# Fitting a minibinder to a SegE-like GIY-YIG protein

Target sequence: MHWECKNKPDLTQFGFVYCITNNKTGKAYIGCKQYFNYKKRKRKSESNWKAYMGSSKHLLEDIKKIGKKNFKFEIMGEFKNKRSLRYYECYYQMKYNVLTKTLEGTDEPAFYNNYVGGKFYRPVQKSCHVD

Starting binder sequence: GMSEDEEDLEERRREAILMLRVFLPGLPPEGPLSAEQLRSVVRRQRASPDGDAAIIAMAEWLLEQQ

Predicted starting complex, target first:
Amino acid sequence: MHWECKNKPDLTQFGFVYCITNNKTGKAYIGCKQYFNYKKRKRKSESNWKAYMGSSKHLLEDIKKIGKKNFKFEIMGEFKNKRSLRYYECYYQMKYNVLTKTLEGTDEPAFYNNYVGGKFYRPVQKSCHVD
Amino acid sequence: GMSEDEEDLEERRREAILMLRVFLPGLPPEGPLSAEQLRSVVRRQRASPDGDAAIIAMAEWLLEQQ
Repeated sequence: MHWECKNKPDLTQFGFVYCITNNKTGKAYIGCKQYFNYKKRKRKSESNWKAYMGSSKHLLEDIKKIGKKNFKFEIMGEFKNKRSLRYYECYYQMKYNVLTKTLEGTDEPAFYNNYVGGKFYRPVQKSCHVD
Repeated sequence: GMSEDEEDLEERRREAILMLRVFLPGLPPEGPLSAEQLRSVVRRQRASPDGDAAIIAMAEWLLEQQ
């Protein structure tokens, strides 16, 4: 498995928030992954997390194009349950401004992300600016 | 409708299929992948000196979800 983790992955946790970085461009992707699949609220089977490379088509295309060795697969944190996992996925996505941040000195998006994994109301006053 | 767990599992299947399609452009671009197609992916990858362990693991995981 290709994941880098400060400590070894803890499968007693529900899942993890991750960052996959293209080392050639600096472009990254932030997402989450569960360690196990569930059915009727019961643990069914281990997920495909060891081989998983994110859910972005453009990210996957770049991995195929330049090779997996040019990407860093980092576990940012592990979480006890689904609510915490989804909350912290959104937290990290907002913290790093995945929808608006550009690569330094360019207009190119810094992240492969196209949406934030949450529902929020679009406020009119948010048209002021985002960094 | 499907339960939350069933929706999550279906999304995981779609993600795995996306990965296979990106890496293996010979697969049908749309529609479901049959068990026969997934077994063929595993066979070809195992027979190839450049076979990818992640692709094999993903195809086998999809087979096990049946």

The target is a putative endonuclease with a SegE-like GIY-YIG domain, and the binder is a helical minibinder of 66 residues. The site includes strand residues such as Lys33, Asn37 and Tyr38, a loop bearing Asn48, Ala51 and Met53, and helical residues such as Leu60, Ile63, Lys64 and Lys82. The binder meets it with its first and third helices.

Every structure and outcome here is computed, with binding judged from predicted complexes and never measured. Each variant adds one mutation to the incumbent, the best design so far, and is compared with it.

## Along the first helix

The binder's Asp5 rests against the target's Tyr38 and Lys39 and hydrogen-bonds to the backbone of Lys40 and Arg41. Is binding preserved in the D5M variant? No, it is predicted to be reduced. Methionine retains only the contact with Tyr38, and the likely cost is losing the carboxylate that engages the target's backbone.

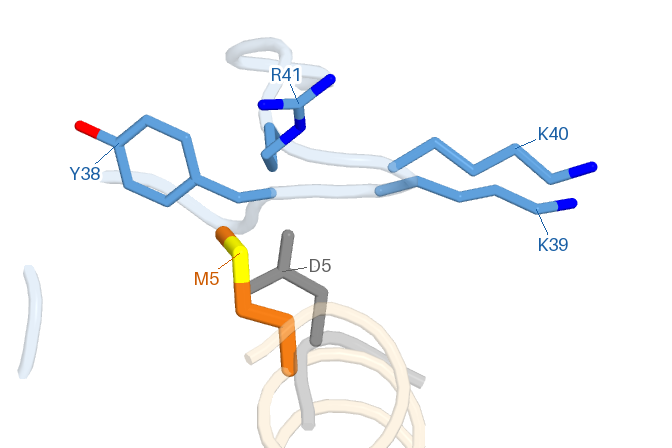
D5M, with the old side chain gray, the new one orange, and target Tyr38, Lys39, Lys40 and Arg41 blue. Throughout, dashed lines are the polar contacts of just the one model drawn; the text goes by what most predictions agree on, which may be fewer bonds.

Further along, the binder's Ala16 just grazes the target's Asn48. Is A16S an improvement or a regression? A large predicted regression. Serine also only grazes Asn48. New polar contacts appear with target Arg86 and Asn37, but binder Ala54 and Met58 lose their packing against the target's loop. Perhaps a hydroxyl here disturbs how the binder's helices sit together.

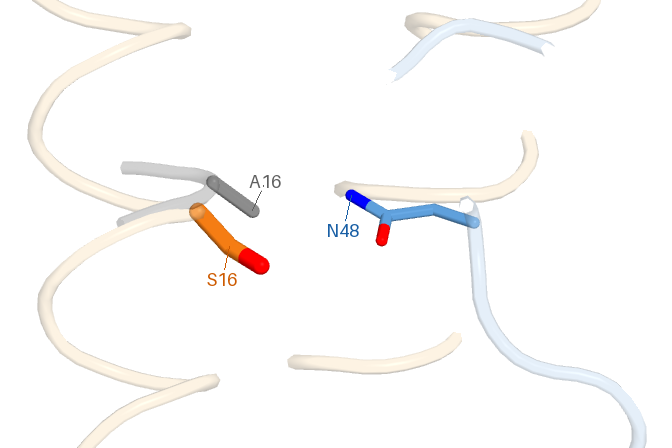
A16S beside the target's Asn48.

The binder's Phe23 lies against the target's Leu60, Ile63 and Lys64. Is F23R going to bind worse? Yes, far worse in the prediction, which finds no reliable placement for the binder. A positive charge probably suits neither the greasy side chains nor the neighboring lysine.

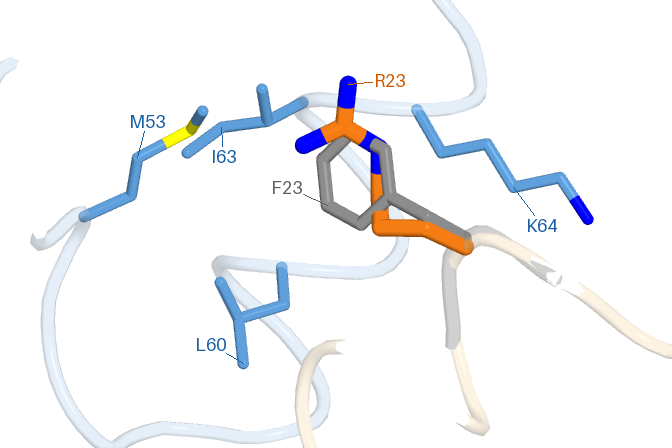
F23R laid onto the incumbent's pose, with target Met53, Leu60, Ile63 and Lys64.

## The binder's loops and the neighboring helices

Pro25, in a binder loop, only brushes the target's Lys64. Does P25L make the binder less sticky? Yes, it is predicted to be much less sticky, and no convincing complex emerges. So faint a contact cannot explain this; proline may matter because its ring restricts the loop's shape.

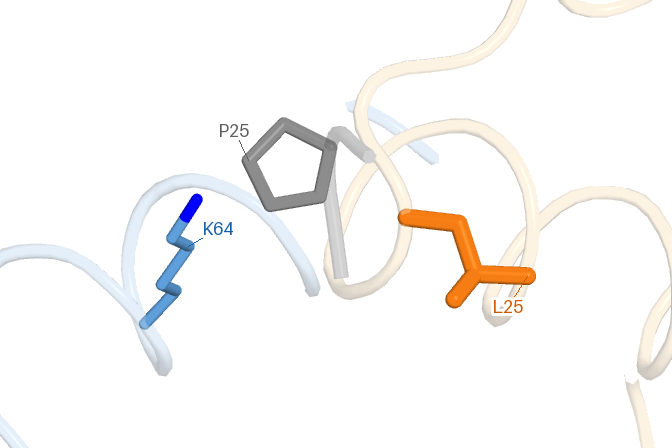
P25L superimposed on the incumbent's pose, near target Lys64.

The binder's Gly51, also in a loop, has no lasting contact with the target. Would G51A bind any differently? Yes, it is predicted to bind more strongly, and it becomes the incumbent. The alanine makes no steady contact either, but its neighbor Asp52 gains a salt bridge to the target's Lys68. Alanine allows fewer backbone shapes than glycine, so it plausibly steadies the loop and positions that acid.

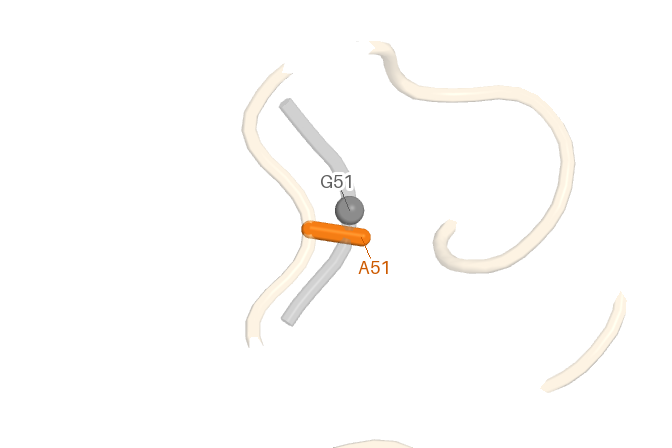
G51A, with no target residue near enough to draw.

In the third helix, the binder's Ala54 nestles against the target's own Ala51. Does binding hold up with A54I? No, predicted binding falls sharply. Isoleucine still touches that alanine, but the bridge from binder Asp52 to target Lys68 disappears. A hydrophobic side chain that branches close to the backbone may fit awkwardly here.

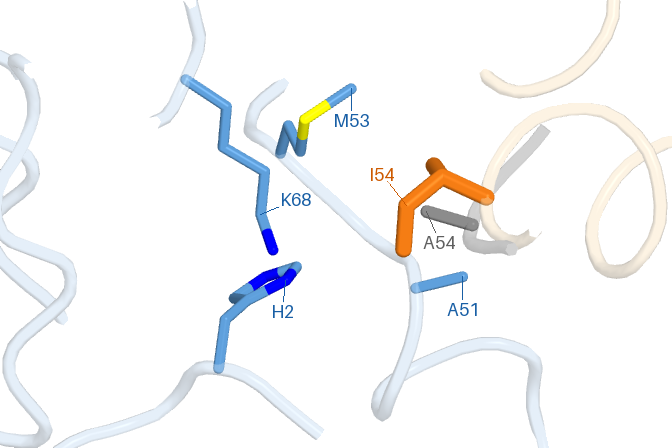
A54I among target His2, Ala51, Met53 and Lys68.

Back in the first helix, the binder's Val22 presses on the target's Leu60 and Glu61, while its backbone hydrogen-bonds to Lys64. Is V22N a step forward or back? A long step back in predicted binding, with no dependable docking arrangement. Asparagine is similar in size but polar, which suggests that this position needs a nonpolar surface.

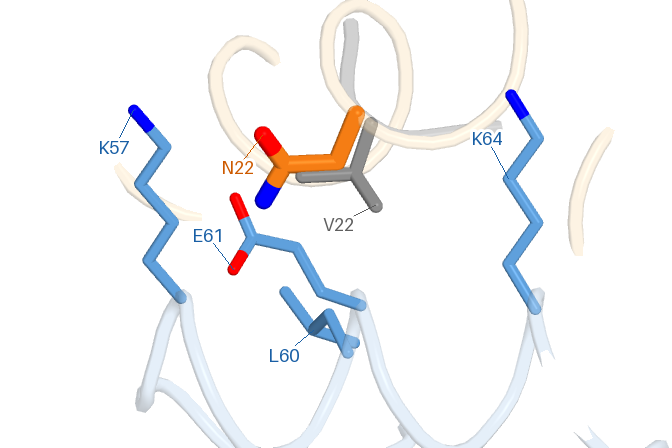
V22N laid onto the incumbent's pose, with target Lys57, Leu60, Glu61 and Lys64.

## The third helix and the ends of the first

The binder's Trp61 covers the target's Ser47 and Asn48 and hydrogen-bonds to the backbone of Glu46. Will W61Y bind worse? Yes, it is computed to be worse. Tyrosine keeps both packing partners and bonds to target Asn37 instead. The first helix gains contacts, but binder Asp52 loses its salt bridge. The smaller ring may seat the binder less favorably.

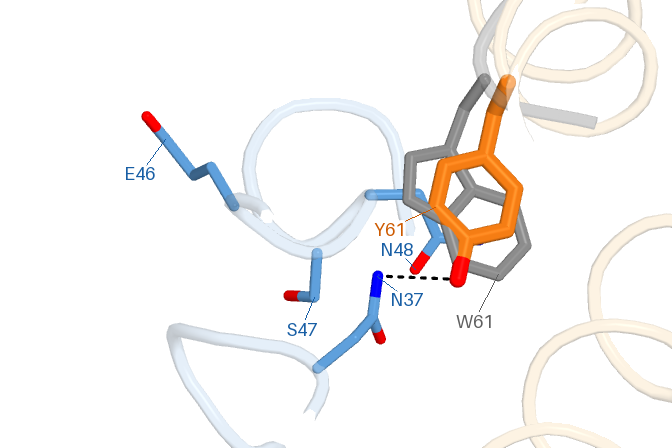
W61Y with target Asn37, Glu46, Ser47 and Asn48.

Near the binder's N-terminus, Glu4 leans on the target's Lys82 and forms a salt bridge with it. Does E4Q cost any stickiness? No, it is modelled as about equally sticky, and the incumbent stays. Glutamine hardly reaches the lysine. The bridge seems dispensable, perhaps because binder Asp8 pairs with the same residue.

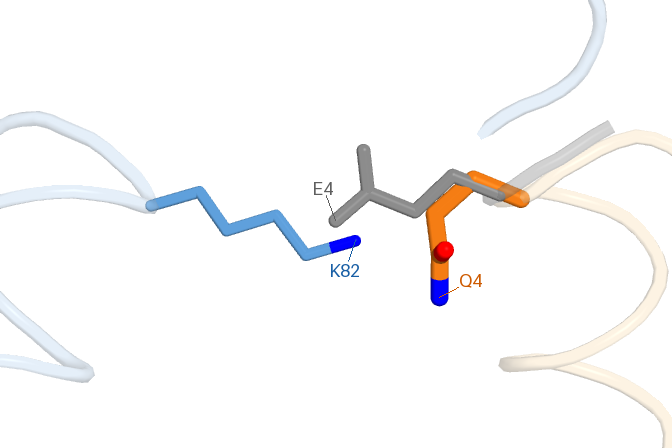
E4Q beside the target's Lys82.

Return to the binder's Ala54 and its contact with target Ala51. Would A54Y change how well it binds? Yes, it is expected to bind far more weakly. Tyrosine keeps that contact, reaches target His2 and Lys68, and hydrogen-bonds to the lysine. However, binder Asp52 loses its bridge and Trp61 its hydrogen bond. The rigid ring may win its contacts by displacing better ones.

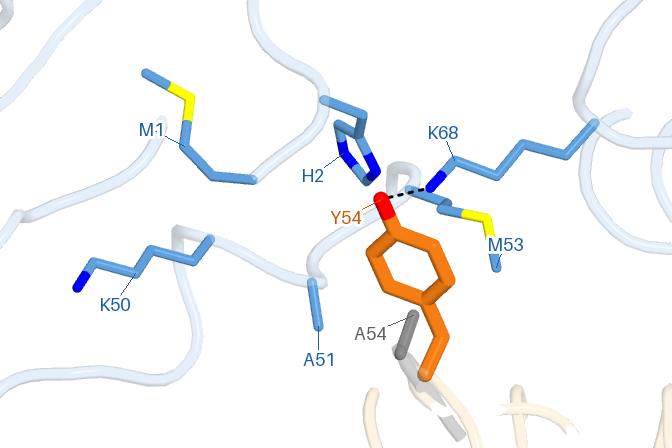
A54Y with target residues including His2, Ala51, Met53 and Lys68.

W61Q puts an amide in place of the binder ring that meets target Glu46, Ser47 and Asn48. Is binding preserved? No, it is greatly reduced in the prediction. Glutamine touches Asn48 and bonds to its backbone but leaves Ser47. Despite gains along the first helix, binder Asp52 and Ala54 lose their contacts. Taken with the tyrosine variant, this suggests that a broad aromatic surface matters here.

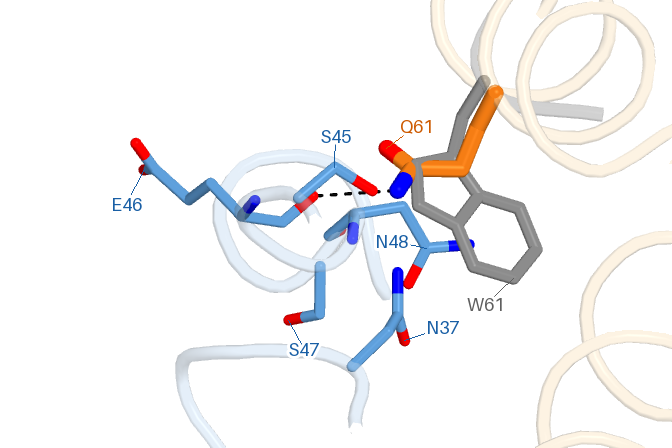
W61Q with target Asn37, Ser45, Glu46, Ser47 and Asn48.

In the incumbent, Phe23 contacts the target's Met53, Leu60, Ile63 and Lys64. Is F23M an improvement or a regression? A predicted regression. Methionine holds Ile63 and Lys64 but lets go of Met53 and Leu60. The penalty is milder than with arginine, so being nonpolar probably does part of the job, while the ring fills the patch better.

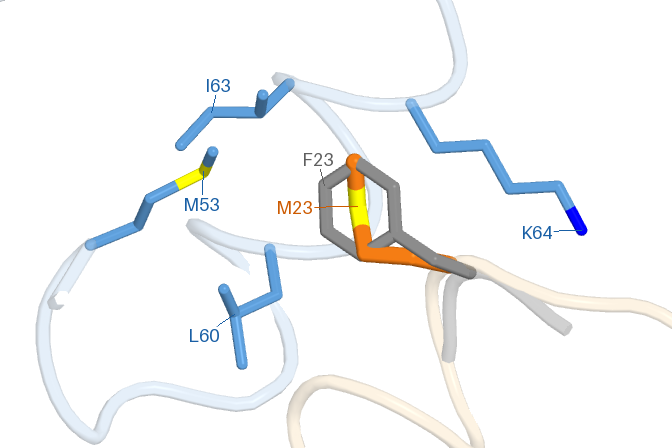
F23M against target Met53, Leu60, Ile63 and Lys64.

## Around the target's Lys68, Lys33 and Met53

The binder's Asp52 forms a salt bridge with the target's Lys68. Is D52Y going to bind worse? Yes, far worse by prediction, and the binder's position becomes uncertain. Tyrosine cannot supply the negative charge, which is a likely cause, although a change in the loop's shape could also contribute.

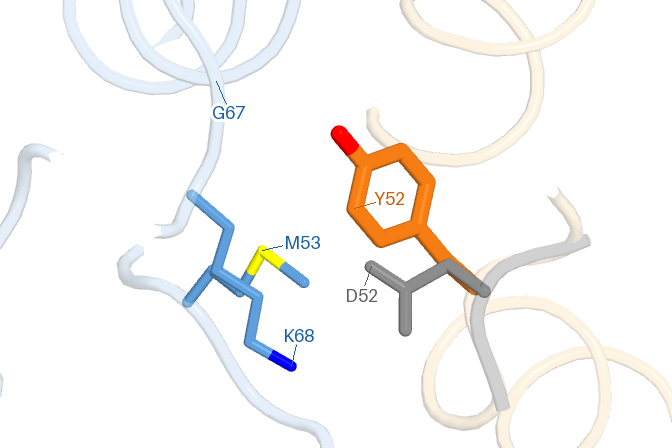
D52Y superimposed on the incumbent's pose, with target Met53, Gly67 and Lys68.

In the first helix, the binder's Arg12 sits near the target's Lys33. With R12D, does the binder become less sticky? No, it is predicted to become stickier, and R12D joins G51A in the incumbent. Aspartate forms a salt bridge with Lys33 and a hydrogen bond with target Asn37. Binder Glu15 also gains packing and a hydrogen bond with target Tyr52, although Trp61 loses its bond to target Glu46. The likeliest reason for the gain is that repulsion between positive charges has become attraction.

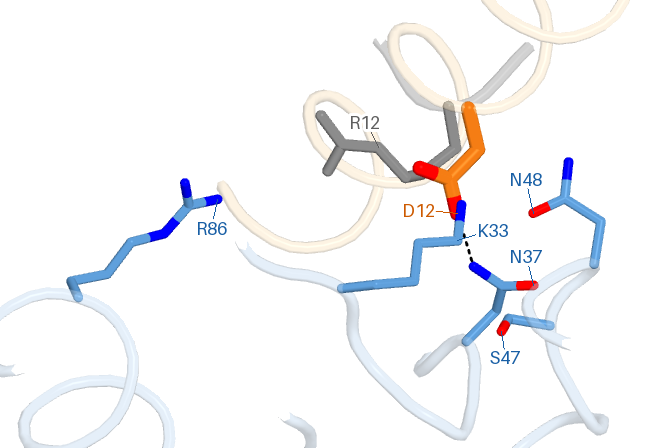
R12D with target Lys33, Asn37, Ser47, Asn48 and Arg86.

The binder's Met19 sits against the target's Met53 and Leu60. Would M19W bind any differently? Yes, more weakly, according to the model. Tryptophan touches the same residues, but binder Phe23 comes off Met53, and binder Asp52 and Ala54 lose their target contacts. The bulky ring probably crowds a space where flexible methionine fits.

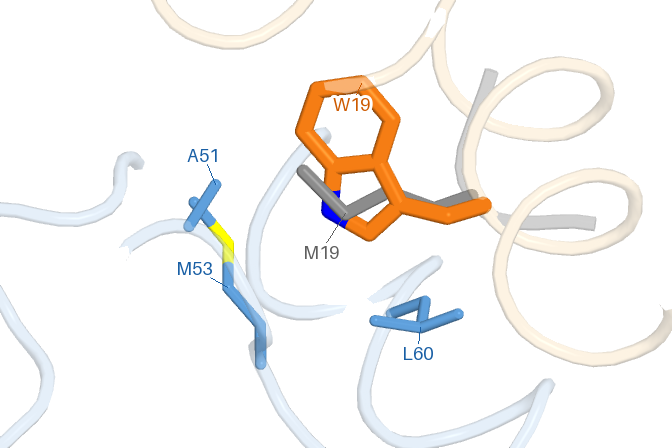
M19W with target Ala51, Met53 and Leu60.

The binder's Ala54 still touches only the target's Ala51. Is binding preserved with A54Q? Yes, predicted binding is essentially preserved, and the incumbent keeps alanine. Glutamine contacts target His2, Ala51, Met53 and Lys68, hydrogen-bonding to His2, Lys68 and the backbone of Ala51. Size alone therefore seems not to explain the isoleucine and tyrosine results, since a flexible polar chain fits. Its new bonds may merely offset the cost of shedding water and the lost hydrogen bond between binder Glu15 and target Tyr52.

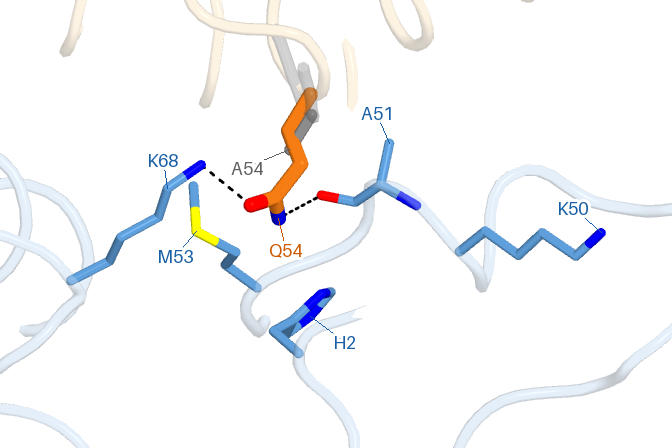
A54Q among target His2, Lys50, Ala51, Met53 and Lys68.

## The early turns of the first helix and the loop beyond it

The binder's Asp8 makes a salt bridge to the target's Lys82. Is D8A a gain or a loss? Neither; its predicted binding is on par, and it is not carried forward. Alanine gives up the bridge and only skims target Gln34. As with E4Q, one acid facing Lys82 may be enough, or these bridges may simply contribute little.

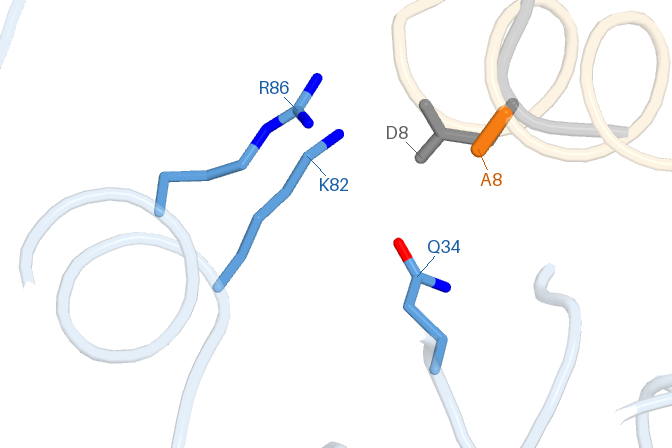
D8A with target Gln34, Lys82 and Arg86.

Next door, the binder's Leu9 rests on the target's Asn37. Will L9R bind worse? No, about equally in the prediction, so leucine stays. Arginine keeps that contact and hydrogen-bonds to the backbone of target Tyr38, but it brings its charge near target Lys44. The bond and the repulsion may roughly cancel.

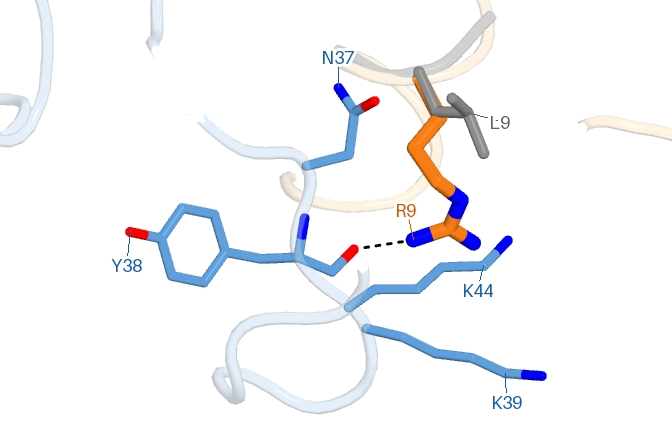
L9R with target Asn37, Tyr38, Lys39 and Lys44.

Consider again the binder's Pro25, in glancing contact with target Lys64. Does P25Y make the binder less sticky? Yes, it is predicted to be less sticky, though the drop is smaller than with leucine. Tyrosine scarcely meets Lys64, and contacts are actually gained elsewhere, so the contacts do not explain the result. Both replacements are consistent with proline shaping the loop.

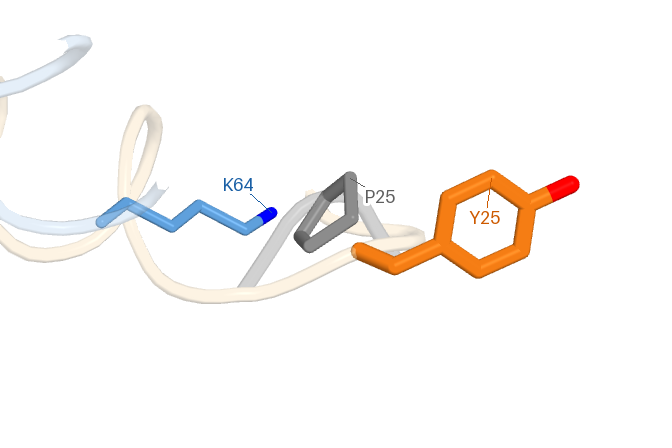
P25Y near the target's Lys64.

## The whole interface

The best design carries G51A+R12D. Its complex is modelled with confidence, and it is predicted to bind far better than the starting design.

Final binder sequence: GMSEDEEDLEEDRREAILMLRVFLPGLPPEGPLSAEQLRSVVRRQRASPDADAAIIAMAEWLLEQQ

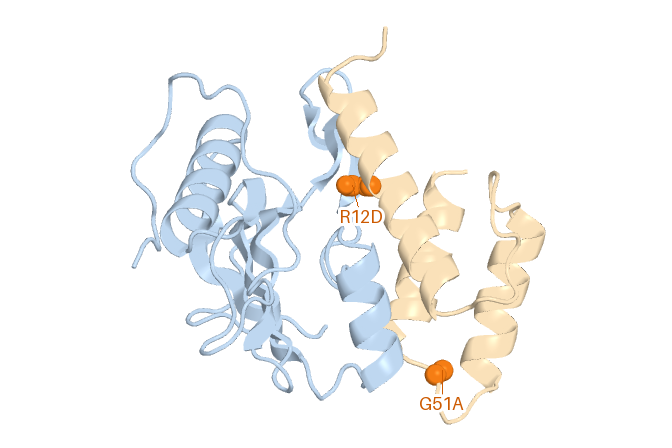
The final complex, with the target pale blue, the binder pale orange, and the side chains changed by G51A+R12D as orange spheres.

What, then, does this target want? The predictions favor a nonpolar face, made of binder Leu18, Met19, Val22 and Phe23, against the target's patch around Met53, Leu60 and Ile63. Within that face they prefer flexible methionine at 19, valine at 22 and an aromatic ring at 23. On the third helix they favor tryptophan at 61 over target Ser47 and Asn48, and alanine or glutamine at 54. Binder Met58 also contacts that loop, though it and Leu18 are untested.

Around this packing, the predictions favor well-placed acids on the binder: Asp12 facing target Lys33, Asp52 facing Lys68, and Asp5 at the backbone of Lys40 and Arg41. They also favor Ala16, Pro25 and Ala51 in the binder, which hardly touch the target and probably support the binder's shape. Binder positions 4, 8 and 9 each tolerate the one mutation tried.

The predictions argue against polar side chains at binder positions 22 and 23, a bulky ring at 19, isoleucine or tyrosine at 54, and a positive charge facing the target's Lys33.